Researcher: A phenylalanine on a loop, just after a glycine, is what stands out at this site. The target is a putative XRE-type DNA-binding protein from Longimicrobium, and the binder is a nanobody.

Target sequence: MIGHVTPADANIFADLGFEPIEAASLFLRSQLMRELVVIMRQRELKQQEAAALFGVSQPRVSELKRGKIDSFTIDSLVNMLAHAGMEVRVSLKKADEPRVVAPEVEEEWPEPEHALG
Starting nanobody: QVKLEESGGGLVQAGGSLRLSCAASGRTFSNYAAGWFRQTPGKERELVAAILPGSSTTHYADSVKGRFTISRDNAKSTVYLQMNSLKPEDTAVYYCAALSPLDGADYWGPGTQVTVSS

In silico complex, binder last:
Amino acid sequence: MIGHVTPADANIFADLGFEPIEAASLFLRSQLMRELVVIMRQRELKQQEAAALFGVSQPRVSELKRGKIDSFTIDSLVNMLAHAGMEVRVSLKKADEPRVVAPEVEEEWPEPEHALG
Amino acid sequence: QVKLEESGGGLVQAGGSLRLSCAASGRTFSNYAAGWFRQTPGKERELVAAILPGSSTTHYADSVKGRFTISRDNAKSTVYLQMNSLKPEDTAVYYCAALSPLDGADYWGPGTQVTVSS
Repeated sequence: MIGHVTPADANIFADLGFEPIEAASLFLRSQLMRELVVIMRQRELKQQEAAALFGVSQPRVSELKRGKIDSFTIDSLVNMLAHAGMEVRVSLKKADEPRVVAPEVEEEWPEPEHALG
Repeated sequence: QVKLEESGGGLVQAGGSLRLSCAASGRTFSNYAAGWFRQTPGKERELVAAILPGSSTTHYADSVKGRFTISRDNAKSTVYLQMNSLKPEDTAVYYCAALSPLDGADYWGPGTQVTVSS
């Protein structure tokens, strides 16, 4: 099974003024936490059932539902997702740049993730 | 849906203090990041202070660090901004916001005027 984590929304932590590196970590953790909450809702799990599925204690599930992002590491969230049968797939792209200059060289546009800034 | 209402604004002399409150009604507020923003006429709204959901992690604009403190009381669904050592430059309409990192929704209050006289 292949899991996929994609940013869907703007990074609200950057909007709240957190430093870019910290905002990126908070945002990724919030996305992983959202997926866990979605699983709980879709499978109609009570907290005790979710704790068993995610391989954690009930207090940890309570923290998850309350959105206590700073209590979770990316590692712990990936482990919880794996216990639920989900794979987290990671992809990287260059974060910063608006295109300053078009690729000068090739007639064909070279890369699949052209991104667009 | 969440409805926010600010209170505690008013006129105060430079060097004085005010405490703003933002009361939330509707859904559970503790799952939201909360923030205070301010705006003066002709300028864009700027962040003043923020607090993460379910925690005490906070962030402040440089212009208010050491003078303002954001806090929350989840049992009362209320967020506070304690403003000390006020300066005329702090004069603005102050807005409370609640932003959900889990679903992207944001809510804003109508604002409360703070005026700091010299």

That phenylalanine is the target's F18. Near it lie greasy F13, L16 and L26, and charged R34, R66 and D70. What do we know about the starting pose?

Modeller: Little, because the model doesn't place the starting binder with confidence. Everything I say about structure or binding is computed by a prediction model; none of it has been measured at the bench. Residues are numbered straight along each chain.

Researcher: Start with G54S, S55T and T57I in the binder's CDR2, plus P101D in CDR3. Does this mutant reduce the binder's affinity for the target?

Modeller: Yes, the predicted affinity is lower, so the start remains the best design so far. P101D trades a greasy residue for a charged one, but without a trusted pose no contact explains the result, and the four replacements can't be separated.

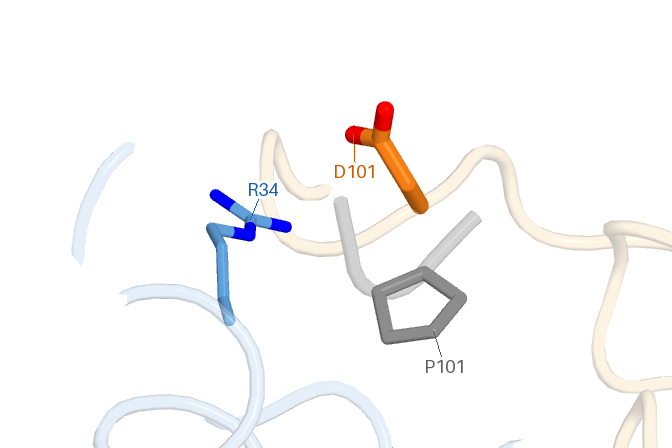
P101D near the target's R34, with the old binder laid onto the new pose; the old side chain is gray, the new one orange and the target's residues blue. These views use one predicted model apiece and draw its polar contacts as dashes; some don't hold up in repeat predictions, and the text doesn't count them.

Researcher: Next, S55D in CDR2 with P101T, L102Q and D103N in CDR3. Does the set weaken or strengthen binding to the target?

Modeller: Neither; predicted binding holds about steady, and the mutant isn't carried forward. CDR3 becomes more polar at 101 and 102 and loses a charge at 103, yet there is still no reliable pose to show what those side chains meet.

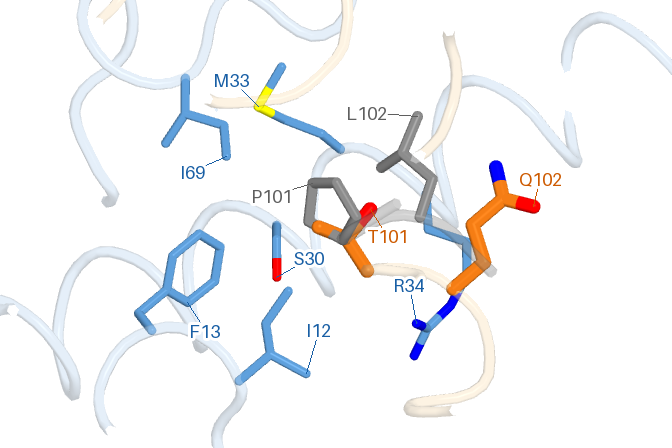
P101T and L102Q, drawn with target residues I12, F13, S30, M33, R34 and I69.

Researcher: Take L52I and T57S in CDR2, and L99I and S100T in CDR3. Choose one label: beneficial, detrimental or neutral.

Modeller: Detrimental, by prediction, so the start stays in place. These are gentle replacements that keep each side chain's general character. The pose is too uncertain to say which one matters.

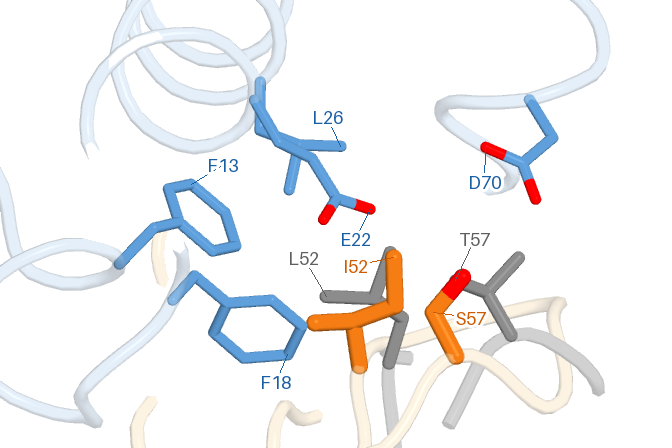
L52I and T57S, drawn with target residues F13, F18, E22, L26 and D70.

Researcher: Now S30N and A33V in CDR1, with L99I and L102E in CDR3. Does this disrupt the binder's association with the target?

Modeller: No, the predicted association is about the same, and the start is kept. L102E puts a negative charge where a greasy leucine was, but with no dependable contacts before or after, I can't say why that is tolerated.

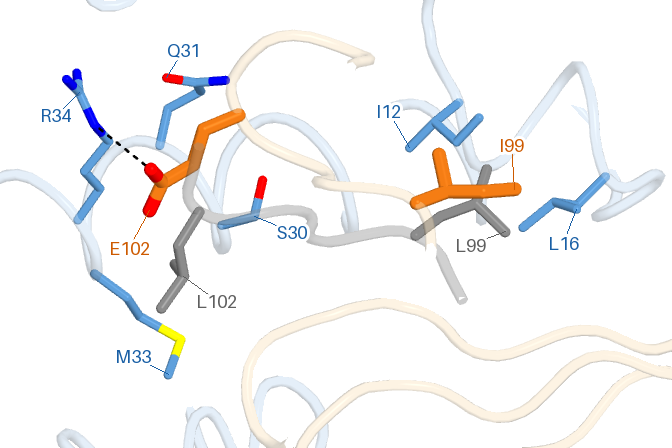
L102E and L99I, drawn with target residues I12, L16, S30, Q31, M33 and R34.

Researcher: A single replacement this time: H59S, at the end of CDR2. I'm worried it might wreck binding. Should I be?

Modeller: No, it is predicted to improve binding, and this mutant becomes the best design so far. It also brings the first confident pose. In it, the S59 side chain hydrogen-bonds to the backbone of the target's L16 and G17 and rests against F18. A likely reason is size: serine is small and polar, while histidine is much bulkier.

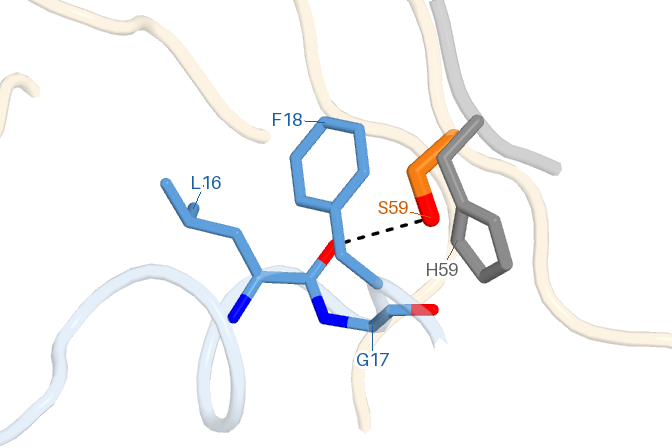
H59S beside target residues L16, G17 and F18.

Researcher: Building on that, A50V, S56K and S59A in CDR2 and Y107N in CDR3. Does the mutant reduce affinity?

Modeller: Yes, by a large margin in the prediction, and the confident pose is lost. H59S stays the best. Before the change, A50 touched L16, S56 hydrogen-bonded to D70 and S59 held the L16–G17 backbone; Y107 had no steady contact. Alanine at 59 has no hydroxyl to make those bonds, which probably hurts, though the other replacements may share the blame.

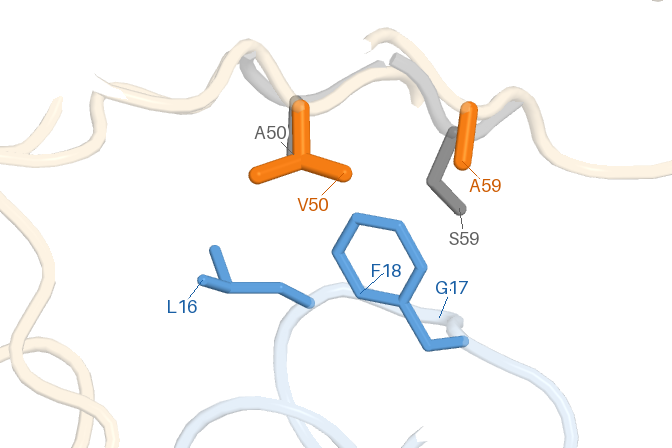
S59A and A50V with target residues L16, G17 and F18, the variant laid onto the earlier design's pose.

Researcher: What about L52A and G54D in CDR2, with P101S and D106T in CDR3? Does that weaken or strengthen binding?

Modeller: It weakens it, again by a wide predicted margin, and is dropped. L52 had been nestled among F13, F18 and L26, P101 lay against F13 and I69, and D106 hydrogen-bonded to H4 and T6. G54 only grazed K68. No confident pose survives. Cutting leucine down to alanine likely costs greasy contact, but the set doesn't isolate it.

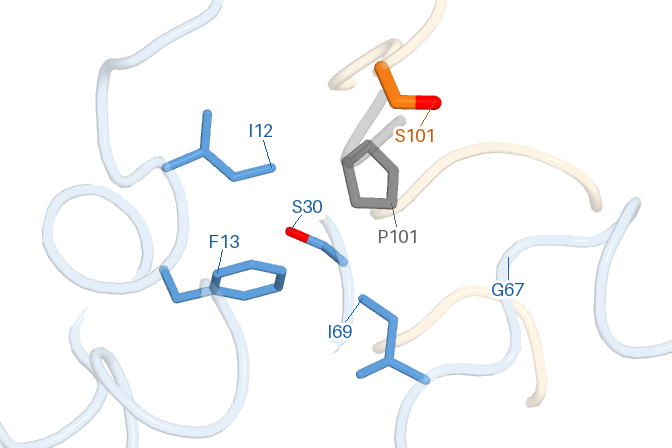
P101S with target residues I12, F13, S30, G67 and I69, the variant laid onto the earlier design's pose.

Researcher: Then P101V alone, in CDR3. Beneficial, detrimental or neutral?

Modeller: Beneficial, according to the model, and it is carried forward. P101 touched F13 and I69; V101 keeps F13 but meets G67 instead of I69. That is an exchange rather than a clear gain, so the contacts don't fully explain the improvement. What holds throughout is a compact, greasy side chain against F13.

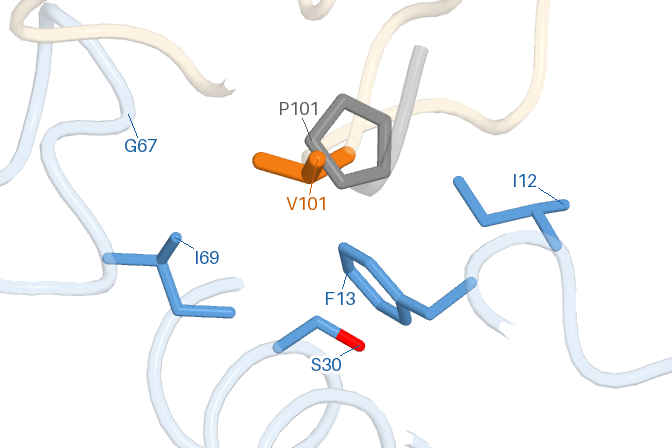
P101V, drawn with target residues I12, F13, S30, G67 and I69.

Researcher: Next, N31I in CDR1, T58V in CDR2, and L102A and D103Y in CDR3. Does this mutant disrupt association?

Modeller: Yes, severely in the prediction, with the confident pose gone, so the P101V design stands. N31 had been lying on R66, and L102 on M33 and G67, with its backbone hydrogen-bonded to R34. T58 and D103 made only slight contact, with F18 and R34. Alanine at 102 probably reaches M33 less well than leucine, but no single replacement can be held responsible.

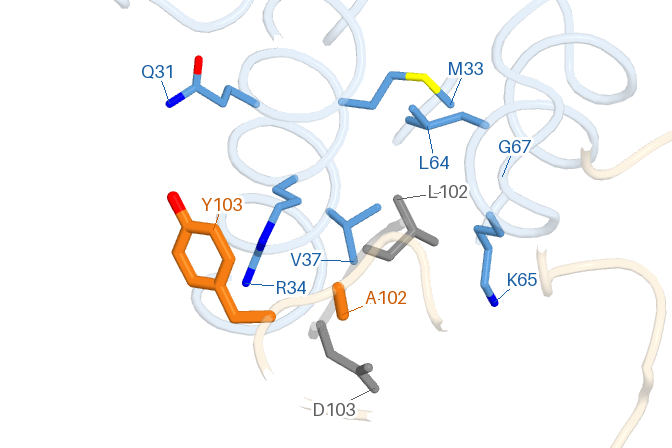
L102A and D103Y with target residues Q31, M33, R34, V37, L64, K65 and G67, the variant laid onto the earlier design's pose.

Researcher: Now G54N in CDR2 with L99F, L102I and G104K in CDR3. I'm worried they might wreck binding. Should I be?

Modeller: No, the four together are predicted to enhance it, and they give a new best design so far. N54 now hydrogen-bonds through its side chain to the backbone of R66, and through its own backbone to K68. F99 lies on L16, which L99 only grazed. I102 gives up the backbone bond to R34 but reaches M33, V37 and K65, and K104 lies along R34. Elsewhere, D103 forms a salt bridge with R41. The larger, aromatic F99 plausibly covers L16 better, but the credit belongs to the group.

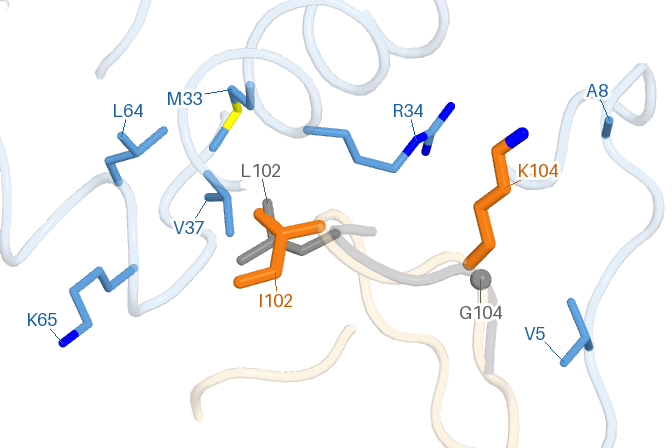
L102I and G104K, drawn with target residues V5, A8, M33, R34, V37, L64 and K65.

Researcher: Back to 59, with S59H on its own. Does it reduce affinity?

Modeller: Yes, it is predicted to cut it greatly, and serine stays. H59 still touches G17 and F18 and hydrogen-bonds to the G17 backbone, but the bond to the L16 backbone is gone, and L52 loses L26. The bulkier ring probably fits poorly here, in line with the gain seen from H59S.

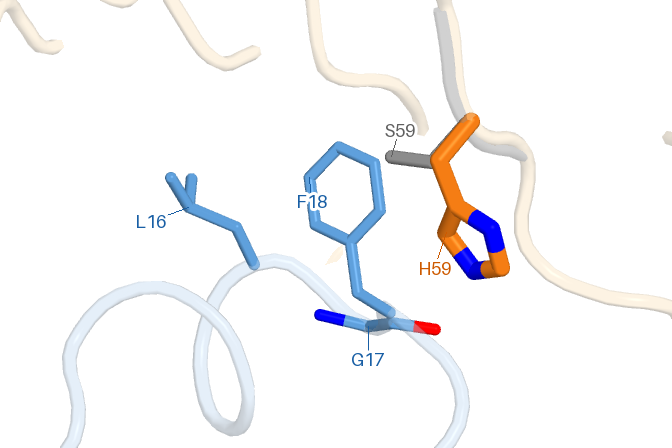
S59H beside target residues L16, G17 and F18, with the old binder laid onto the new pose.

Researcher: Try F29L, N31D and A34V in CDR1 with D106E in CDR3. Does that weaken or strengthen binding?

Modeller: It strengthens it in the prediction, and all four replacements are carried forward. D31 keeps N31's contact with R66 and adds a salt bridge to it. D106 had bonded to H4, whereas E106 has no steady contact; positions 29 and 34 touch nothing steadily before or after. Pairing a negative charge with R66 is the most plausible help, though nothing here tests it alone.

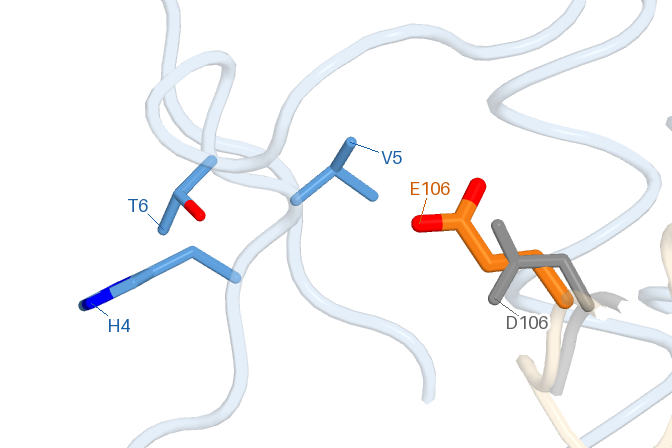
D106E, drawn with target residues H4, V5 and T6.

Researcher: Next, D31M and A33T in CDR1 with L52K and T57K in CDR2. Which label?

Modeller: Detrimental, strongly so in the prediction, and the previous design is kept. M31 still touches R66 but can't form a salt bridge. T33 gains contact with L16 and F18, and K52 pairs with E22 and D70 while losing F13. K57 loses T57's hydrogen bond to D70, as does S55 nearby. New salt bridges evidently don't make up for what is lost, though which loss matters most is unclear.

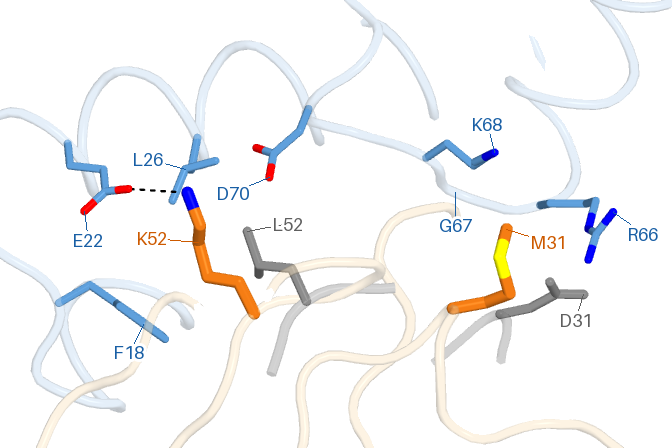
L52K and D31M, drawn with target residues F18, E22, L26, R66, G67, K68 and D70.

Researcher: A single replacement in CDR2: A50S. Does it disrupt association?

Modeller: No, it is predicted to leave it about the same, so A50 stays. S50 still touches L16 and adds a hydrogen bond to its backbone. In return, S59 shifts its bond from the L16 backbone to G17's, and F37 in the framework loses L16. The gain and losses may roughly cancel.

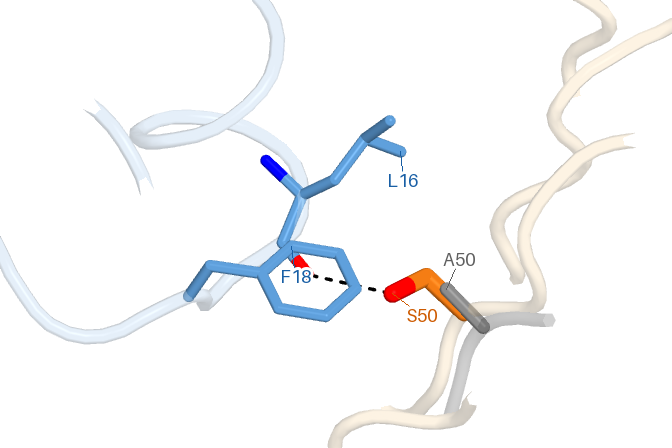
A50S, drawn with target residues L16 and F18.

Researcher: Then four neighbours in CDR2: L52F, P53Y, N54V and T57V. I'm worried about these. Should I be?

Modeller: Yes, binding is predicted to worsen sharply, with no confident pose, and the mutant is set aside. L52 had filled the space by F13, F18 and L26, P53 touched G67, N54 bonded to both the backbone and side chain of R66, and T57 bonded to D70. Valine's side chain can't hydrogen-bond, so N54V and T57V probably cost polar contacts, but the larger rings at 52 and 53 may matter too.

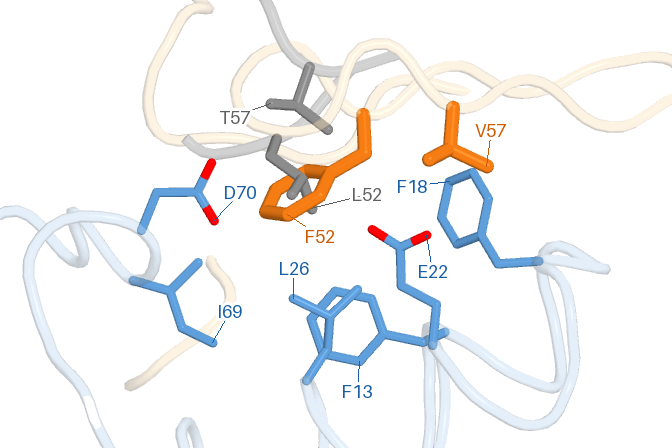
L52F and T57V, drawn with target residues F13, F18, E22, L26, I69 and D70.

Researcher: And G35Y in CDR1, L52I and S55T in CDR2, with D103G in CDR3? Does the mutant reduce affinity?

Modeller: Yes, by a lot in the prediction, so it isn't adopted. Y35 gains L16, but I52 loses L26, T55 touches D70 without S55's hydrogen bond, and G103 gives up the salt bridge to R41. Glycine has no charge to offer that arginine, a likely part of the loss among four changes made together.

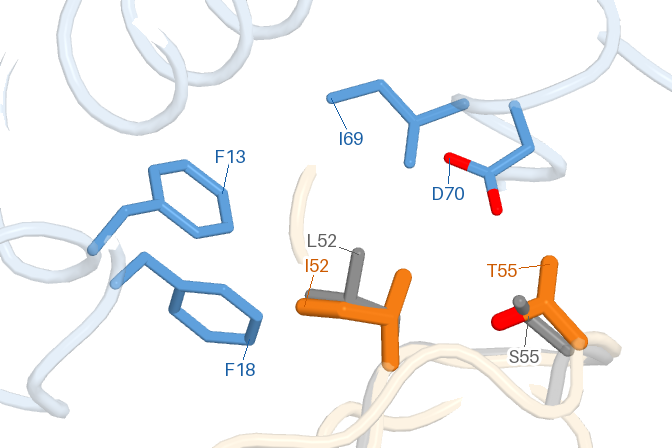
L52I and S55T with target residues F13, F18, I69 and D70, the old binder laid onto the new pose.

Researcher: So which design comes out on top?

Modeller: The one that took on F29L, N31D, A34V and D106E, on top of H59S, P101V, G54N, L99F, L102I and G104K. It is predicted to bind far better than the start, with a confident pose.

Final nanobody: QVKLEESGGGLVQAGGSLRLSCAASGRTLSDYAVGWFRQTPGKERELVAAILPNSSTTSYADSVKGRFTISRDNAKSTVYLQMNSLKPEDTAVYYCAAFSVIDKAEYWGPGTQVTVSS

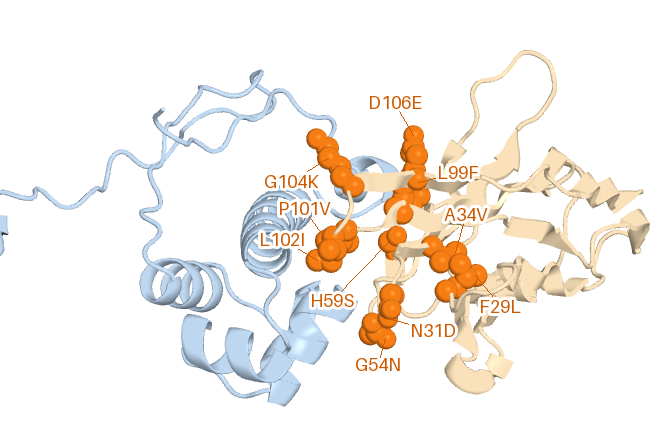
The whole final complex, target pale blue and binder pale orange, with the side chains that differ from the start as orange spheres.

Researcher: What does this target want from a binder, then?

Modeller: The predictions favor a small, polar serine at 59, against L16, G17 and F18. That is the best-supported lesson, since histidine does worse in both single tests; alanine also fails, but only in a group. At 101 they favor compact, greasy valine over proline, again from a single test. Position 50 should stay small: alanine and serine score alike.

The rest comes from grouped changes, so hold it more loosely. L52 fills the greasy patch of F13, F18 and L26, and every set that replaces it, whether with alanine, isoleucine, phenylalanine or lysine, does worse. F99 and I102 extend that greasy contact to I12, L16, M33 and V37. Around the rim, polar and charged partners seem to suit: D31 for R66, D103 for R41, N54 for R66, and S55 and T57 for D70. K104 lies by R34 and pairs with D9, but only one set tests it.

What to avoid is bulk at 59, and probably trimming or charging L52, or putting greasy side chains at 54 and 57 where hydrogen bonds form. And a new contact isn't proof of a better binder: several mutants gain some and are still predicted to bind far worse.